# Side-chain swaps in a nanobody against a TseB-like protein

The target is the cell wall elongation regulator TseB-like domain-containing protein from Dellaglioa, and the sequence here may be just one domain of it.

Target: MVTAEKEAVTIAKKYANLDKESEFYRYNRDATYFTVAGTTKANKKIYVIVAQKGGKVKVLTQANGKSKNDILTYIWDKKSPSKILNIGLGIYNDVPAWEVSYLNKKKELSYETIQFSDGKVLKSVENI

Starting nanobody (VHH): EVQLAESGGGLVEPGGSLRLSCAASGRIDRIAFVGWGRQAPGKQRELVATIEDDGRQNYVDSVKGRFTISRDNAKNTVYLQMNSLKPEDTAVYYCNAIIALTANSYYASWGQGTQVTVSS

Predicted complex (target, then binder):
């Protein structure tokens, strides 16, 4: 049972005008965020980022930045991972960012933090 | 698990056409997107084209207007139609799929590759 997912969806519907949820992401670096992807009643595609501490909400229009598939394509093209363990959307140094945890070619735990708005790499860590 | 089988490579003259096929089997409901890459002798593999589950297509600049990626869902097959072929298109072409394991974890499945040779 994913209680954090249910709470994030409830918060997104109450405070961010979410109508129908479609995907749920967990971001877990310096802080923890839960993100709900979905649409408003007007069919606008949004992400709702919910901070674990304090419950603060940030709403993004999906069209204003990189999609999950853009990030997956980048990672496979540039990092050639053996596996992607998680992809999540959260806040890194006050900006929205995708975080990918993956096993690199040597099967070492690695992370890539990528700015939502333009795909700039904000942090890259390989080997744990 | 997902299996990918490529076909359609061969030898063609400059200006000719080929159609590559990538047939998917197994847990195809888990495929997030499919693409084609290629590797020329002595070069690194490069992305060529992708098609997402919602039909959105992407191409690298060198093939725009000449190559078309498409999908036949009834056959679980993705095609790469290559027109106006040039000697620099000579490469081994690989199909790949990005496949969900769980909600947010993924792996790549690759075909064995099919040779395309454009002889001048």
């Amino acid at each position: 049972m994913v209680t954090a997912e249910k709470e994030a969806v409830t918060i997104a519907k109450k405070y961010a005008n979410l109508d129908k949820e479609s995907e749920f992401y967990r971001y877990n670096r310096d802080a923890t965020y839960f993100t709900v992807a979905g649409t408003t009643k007007a069919n606008k595609k949004i992400y709702v980022i919910v901070a674990q501490k304090g419950g603060k909400v940030k709403v993004l229009t999906q069209a204003n930045g990189k999609s999950k598939n853009d990030i997956l394509t980048y990672i496979w093209d540039k990092k050639s991972p053996s596996k992607i363990l998680n992809i999540g959307l959260g806040i890194y140094n006050d900006v929205p960012a995708w975080e990918v945890s993956y096993l690199n070619k040597k099967k070492e735990l690695s992370y890539e933090t990528i700015q939502f708005s333009d795909g700039k790499v904000l942090k890259s860590v390989e080997n744990i | 698990e997902v299996q990918l089988a490529e076909s359609g490579g061969g030898l063609v003259e400059p200006g000719g056409s080929l159609r590559l096929s990538c047939a998917a089997s197994g847990r195809i409901d888990r495929i997030a997107f499919v693409g084609w890459g290629r590797q020329a002798p002595g070069k690194q593999r490069e992305l060529v084209a992708t098609i997402e589950d919602d039909g959105r297509q992407n191409y690298v600049d060198s093939v725009k207007g000449r190559f078309t990626i498409s999908r036949d869902n009834a056959k679980n097959t993705v095609y790469l139609q290559m027109n106006s072929l040039k000697p620099e298109d000579t490469a081994v072409y690989y199909c790949n799929a990005i496949i969900a394991l769980t909600a947010n974890s993924y792996y790549a499945s690759w075909g064995q590759g099919t040779q395309v040779t454009v002889s001048s």

Numbering runs sequentially along each chain and follows no antibody scheme. Every structure here is a model, and every effect on binding is judged from a computed interface, not measured.

The starting nanobody lies across a target helix and the strand that follows it. On the helix, binder F33 in CDR1 rests against N69, L72 and T73, while E52 in CDR2 hydrogen-bonds to N69. From CDR3, I98 and A108 lean on target W76.

CDR3 also runs along the strand. Binder L101 meets target K83, S105 meets L85, and N104 and Y106 make backbone hydrogen bonds with I87 and I84, respectively. Each trial changes the parent sequence, meaning the best design so far, and is compared with it.

## Trial 1: Y106L

Replacing the CDR3 tyrosine with leucine is predicted to diminish binding. Y106 lies against target K68, L72, W76 and I84 and hydrogen-bonds to K68, linking helix and strand. Leucine is hydrophobic too, but it is shorter and has no hydroxyl, so it probably cannot span this site. The variant has no reliable pose, and the parent sequence stays.

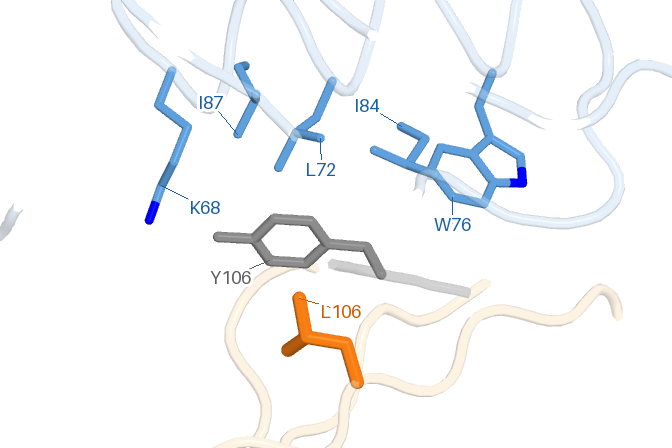
Y106L laid onto the parent's pose near target K68, L72, W76 and I84, with the old side chain gray, the new one orange and target residues blue. Each close-up shows one of several predicted models, with close polar atoms joined by dashes; only those that persist from model to model count as bonds in the text.

## Trial 2: S105A/Y106I

This pair of CDR3 swaps is computed to be strongly unfavorable and is dropped. Alanine removes the hydroxyl from the serine beside target L85, while isoleucine puts a short, branched side chain where the ring was. The model cannot place the variant with confidence, and the two effects cannot be separated.

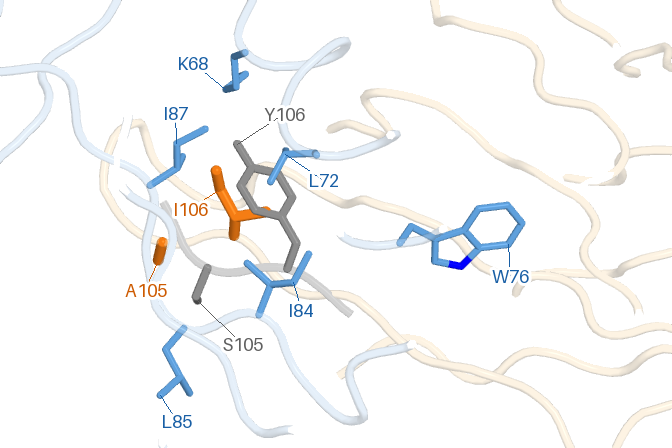
S105A/Y106I with target K68, L72, W76, I84, L85 and I87.

## Trial 3: A32D

With aspartate at CDR1 position 32, the nanobody is predicted to bind worse. The original alanine only grazes target N69, so there is little direct contact to lose. No dependable pose emerges to show the cause, though a new charge beside binder F33 might be hard to accommodate. Alanine stays.

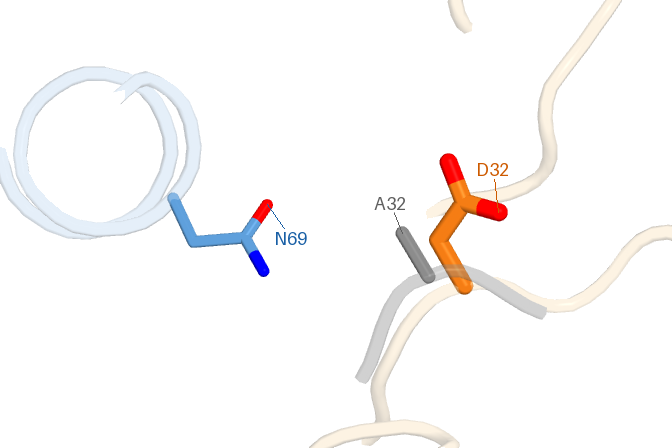
A32D beside target N69.

## Trial 4: F33M/Y106R

Changing CDR1 position 33 and CDR3 position 106 together is expected to reduce affinity sharply. Both original rings touch target L72, with F33 also covering N69 and T73. Methionine and arginine are flexible and may fail to reproduce that broad, firm surface. The pose becomes uncertain, and the trial cannot apportion the loss. Neither swap is kept.

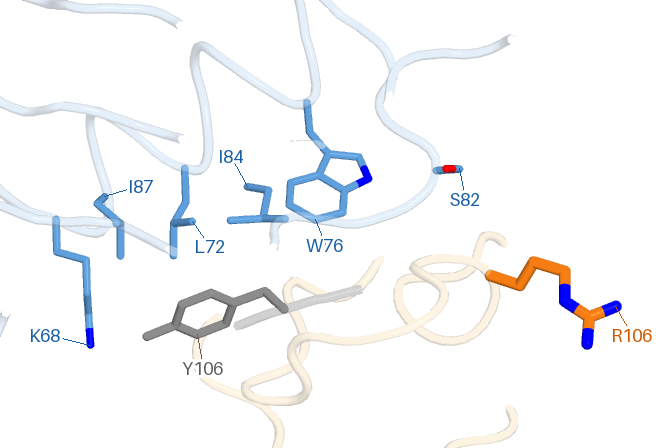
Y106R laid onto the parent's pose among target K68, L72, W76, S82, I84 and I87.

## Trial 5: A108E

Predicted binding is reduced when CDR3 position 108 becomes glutamate. Alanine sets its methyl group against target W76, and a larger, polar side chain plausibly fits poorly beside that indole ring. The variant finds no convincing pose and is set aside.

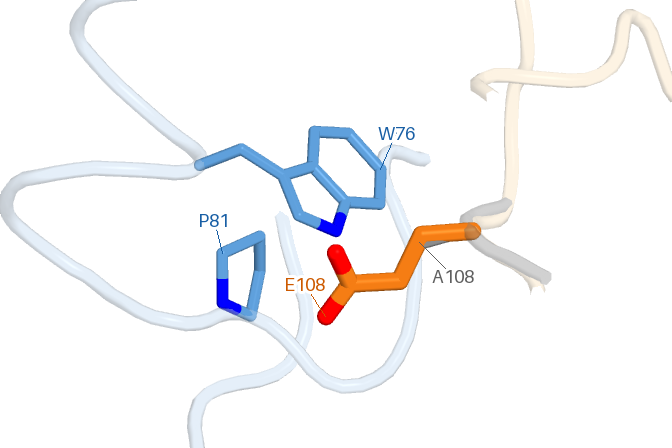
A108E near target W76 and P81.

## Trial 6: D53N

Turning this CDR2 aspartate into asparagine is predicted to boost binding. Neither residue holds a steady contact with the target, but binder L47 in the framework now rests against target D77. Removing a negative charge might help near a helix that carries D70 and D77, although the contacts do not establish a cause. N53 joins the parent sequence.

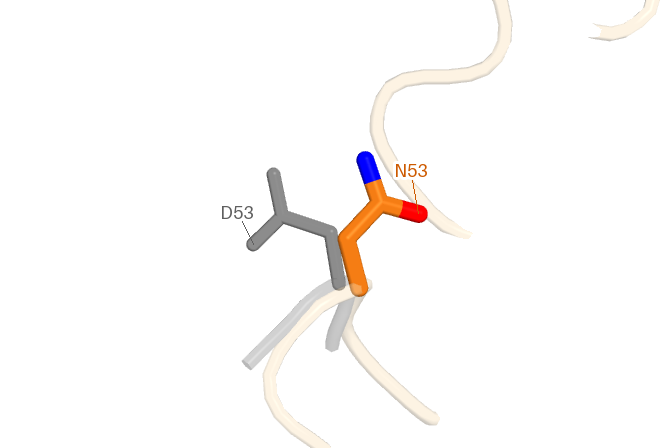
D53N, with no target residue close enough to be drawn.

## Trial 7: L101W

Tryptophan at CDR3 position 101 leaves predicted binding essentially unchanged. Like leucine, it lies against target K83, while binder N104 trades its contact with N86 for one with Y25. Either hydrophobic residue seems able to cover the lysine's hydrocarbon stem, and the extra bulk brings no evident return. The parent sequence keeps leucine.

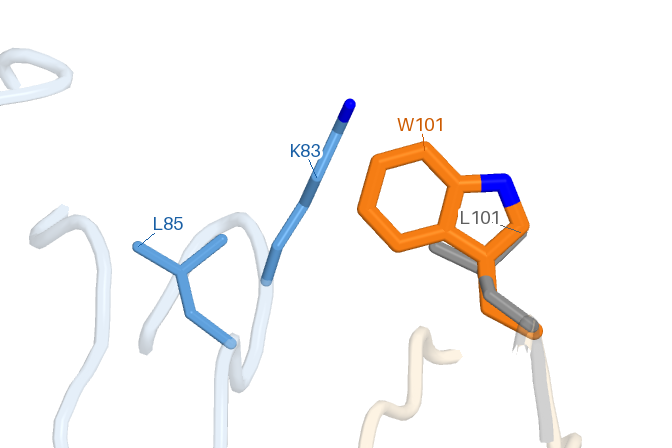
L101W next to target K83 and L85.

## Trial 8: R56Y

The swap from arginine to tyrosine in CDR2 is computed to be unfavorable. In the parent sequence, R56 hydrogen-bonds to target S67 and forms a salt bridge with D70 near the start of the helix. Neutral tyrosine cannot make that salt bridge, a likely reason the variant lacks a trustworthy pose. R56 is retained.

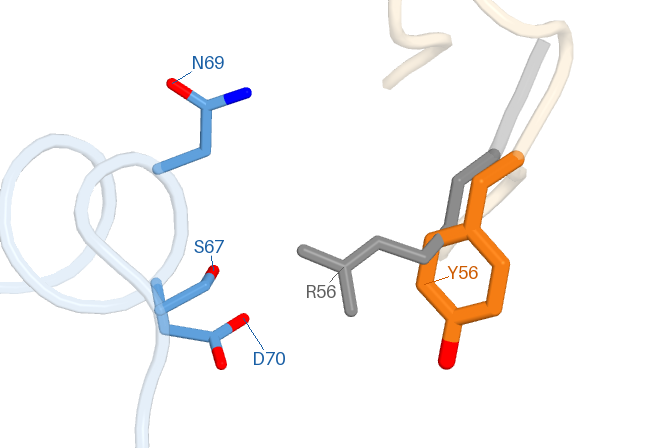
R56Y facing target S67, N69 and D70.

## Trial 9: Y106K

With lysine at position 106, the nanobody is predicted to bind far worse. The tyrosine ring covers target L72, W76 and I84, and its hydrogen-bond partner is K68. Lysine offers a narrower surface and would bring a positive charge close to K68, so both shape and charge seem mismatched. No firm pose results, and the swap is rejected.

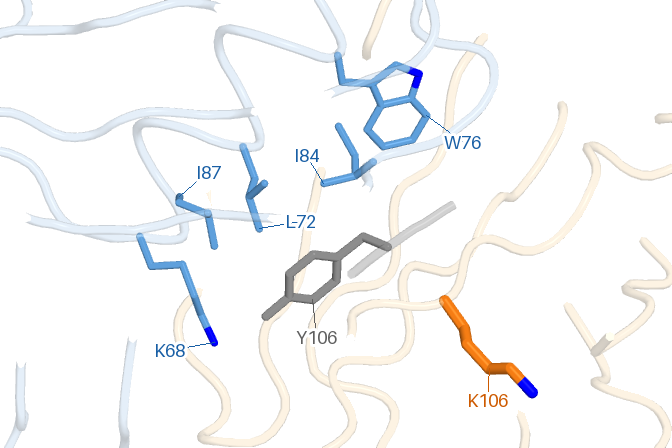
Y106K laid onto the parent's pose among target K68, L72, W76, I84 and I87.

## Trial 10: S105Y

Enlarging CDR3 position 105 to tyrosine is expected to reduce affinity greatly. Serine touches target L85 and sits between the residues whose backbones bond to the target strand. A ring might seem a good partner for leucine, but here it may crowd that close pairing. The placement is too uncertain to confirm this, and serine stays.

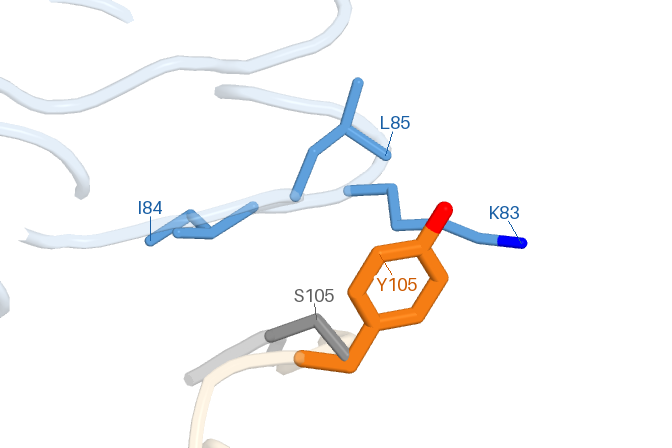
S105Y alongside target K83, I84 and L85.

## Trial 11: N104Y

Predicted binding is severely reduced by tyrosine at CDR3 position 104. Asparagine hydrogen-bonds to the backbone of target F24 and lies against N86, while its own backbone pairs with I87. A bulky ring probably cannot take the place of a compact amide so near the target's main chain. The variant has no well-defined pose and is discarded.

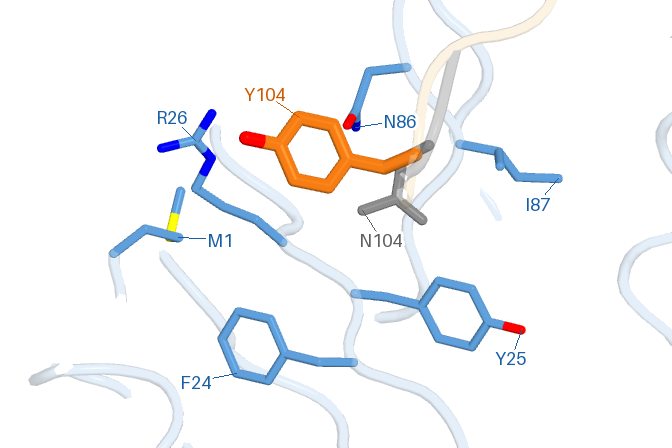
N104Y among target F24, Y25, R26, N86 and I87.

## Trial 12: L101Q/Y106V

Together, these CDR3 swaps are predicted to diminish binding markedly. Glutamine makes the residue facing target K83 polar, and valine is far too short to match the tyrosine's reach between helix and strand. The model settles on no clear pose. Losing Y106 could be explanation enough, so the effect of glutamine remains unknown, and both swaps are dropped.

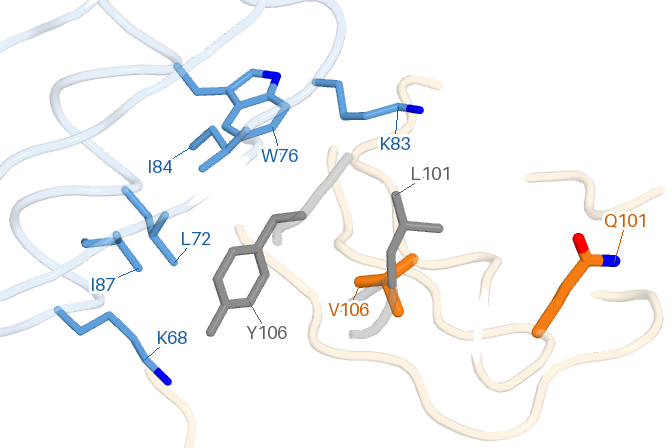
L101Q/Y106V laid onto the parent's pose near target K68, L72, W76, K83, I84 and I87.

## Trial 13: Y106R

Arginine at position 106, this time alone, is computed to be highly unfavorable. Despite its length and flat tip, it would put a positive charge near target K68 and lacks the ring that covers L72, W76 and I84. The pose is again unreliable, and tyrosine stays. This swap could account for the loss in trial 4, leaving F33M unjudged.

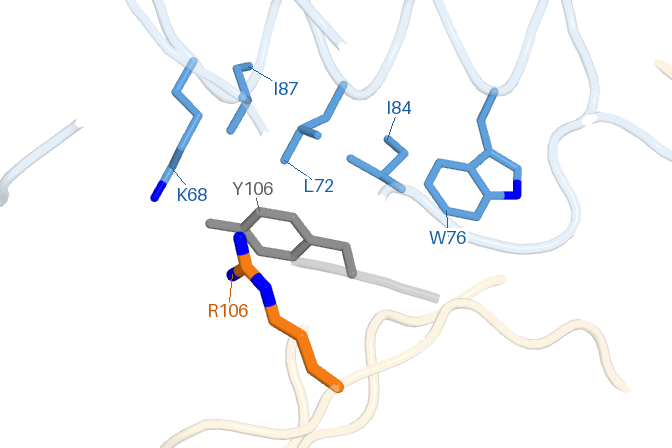
Y106R laid onto the parent's pose beside target K68, L72, W76, I84 and I87.

## Trial 14: S105F/Y106M

This double variant is predicted to bind much worse. Phenylalanine adds bulk opposite target L85, while methionine gives up the ring and the hydroxyl near K68. Moving the aromatic group one position along evidently does not preserve its role, though either swap could be responsible. No credible pose is found, and the parent sequence stands.

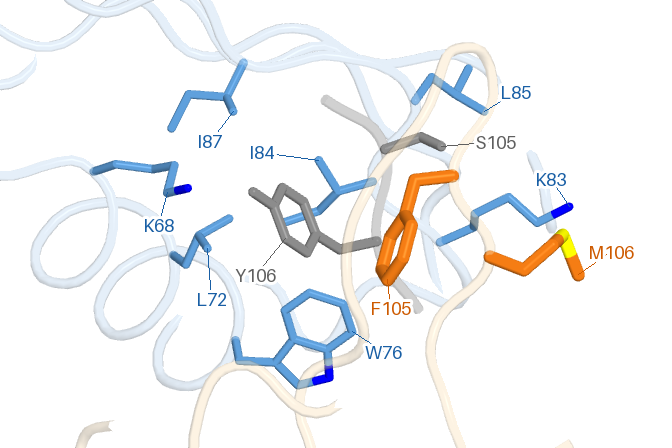
S105F/Y106M laid onto the parent's pose with target K68, L72, W76, K83, I84, L85 and I87.

## Trial 15: N58R

Arginine at CDR2 position 58 is expected to enhance affinity greatly. Asparagine has no lasting target contact, whereas the longer arginine reaches N69 and D70 and forms a salt bridge with D70. An unfavorable approach between binder E52 and target D70 also disappears, as does the contact of binder N104 with N86. Better charge matching around D70 is the likely source of the gain, and R58 is carried forward.

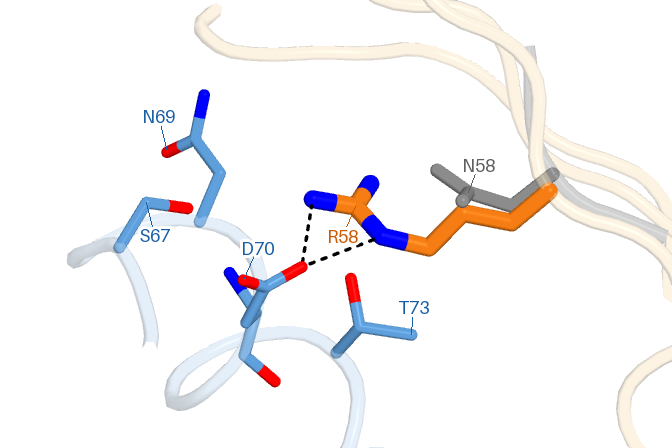
N58R facing target S67, N69, D70 and T73.

## Trial 16: A108T

Threonine at position 108 is predicted to diminish binding. It still touches target W76, as alanine does, but binder Y106 loses its own contact with that tryptophan. The branched side chain seems to disturb the shared fit around the indole. Together with A108E, this suggests that the position needs to stay small, and alanine remains.

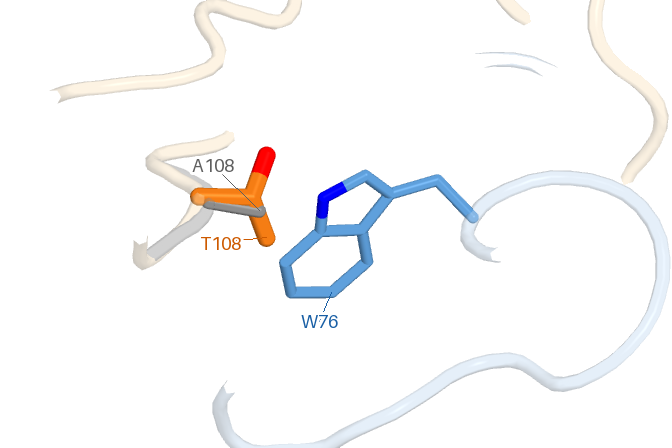
A108T against target W76.

## Trial 17: E52Y/T102G

Predicted binding is improved by these swaps in CDR2 and CDR3. Binder E52 hydrogen-bonds to target N69, whereas Y52 lies against N69 and hydrogen-bonds to T73, and it removes another negative charge near the helix. Meanwhile, binder R58 stops packing against N69 and D70.

Position 102 has no persistent target contact as threonine or glycine, although glycine could let the loop bend differently. Tyrosine makes the visible new interaction, but neither swap is tested alone, so the credit belongs to the pair. Both enter the parent sequence.

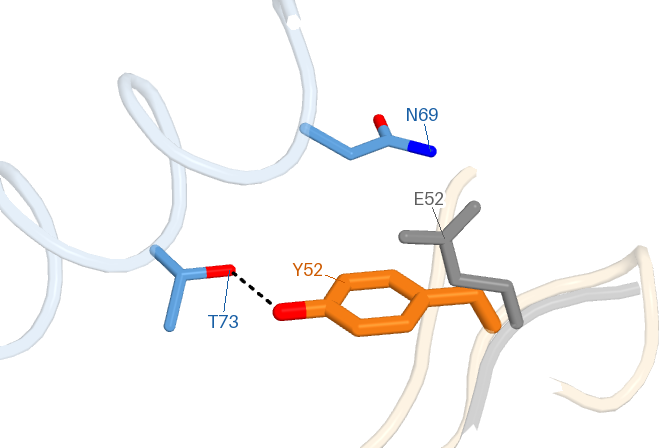
E52Y with target N69 and T73.

## Trial 18: N96L

Leucine at the base of CDR3 is computed to be favorable. Asparagine only brushes target W76, and leucine makes no steady target contact, yet binder Y106 regains packing against K68. The benefit may be indirect, perhaps through better support for the loop, but the contacts leave this open. L96 is kept.

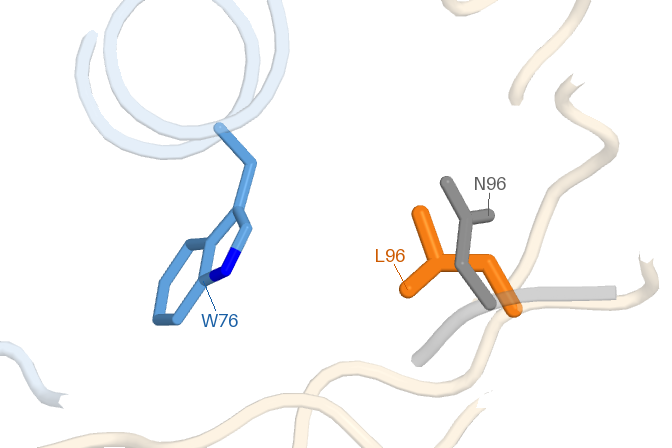
N96L near target W76.

## The resulting design

The best design overall carries E52Y/D53N/N58R/N96L/T102G. It is predicted to bind far better than the starting nanobody, and its interface is modelled with confidence.

Final sequence: EVQLAESGGGLVEPGGSLRLSCAASGRIDRIAFVGWGRQAPGKQRELVATIYNDGRQRYVDSVKGRFTISRDNAKNTVYLQMNSLKPEDTAVYYCLAIIALGANSYYASWGQGTQVTVSS

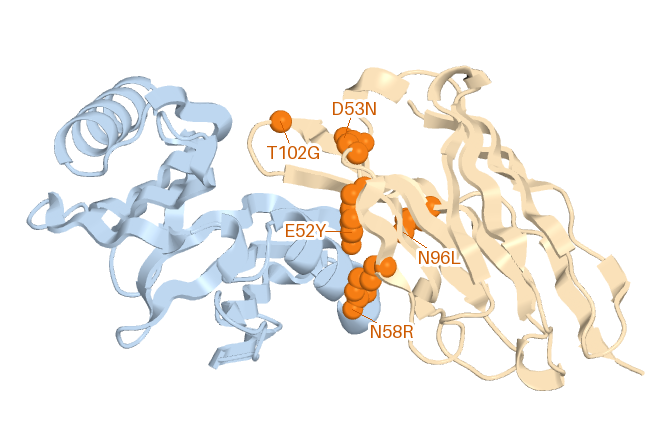
The whole final complex, with the target pale blue, the binder pale orange and side chains that differ from the start shown as orange spheres.

## What this target wants from a binder

The predictions favor a CDR3 that pairs with the target strand and sets a tyrosine between strand and helix. Binder Y106 supplies a ring for L72, W76 and I84 and a hydrogen bond to K68. Every variant replacing it, whether with a nonpolar or a positively charged residue, is predicted to bind worse.

Around that tyrosine, they favor compact side chains: asparagine at 104 for the backbone of target F24, serine at 105 beside L85, and alanine at 108 against W76. Tyrosine at 104 or 105, and threonine or glutamate at 108, are best avoided. Position 101 accepts leucine or tryptophan against K83.

Along the helix, the final model has binder F33 covering N69, L72 and T73, Y52 bonding to T73, I98 on W76 and framework L47 at D77. Here the predictions favor positive or neutral residues over acidic ones. R56 holds target S67 and D70, and arginine at 58 brings the largest computed gain, although it is not among the final model's main contacts. Aspartate is disfavored at 32 and 53, and leucine is preferred at 96, even though these positions make little or no direct contact with the target.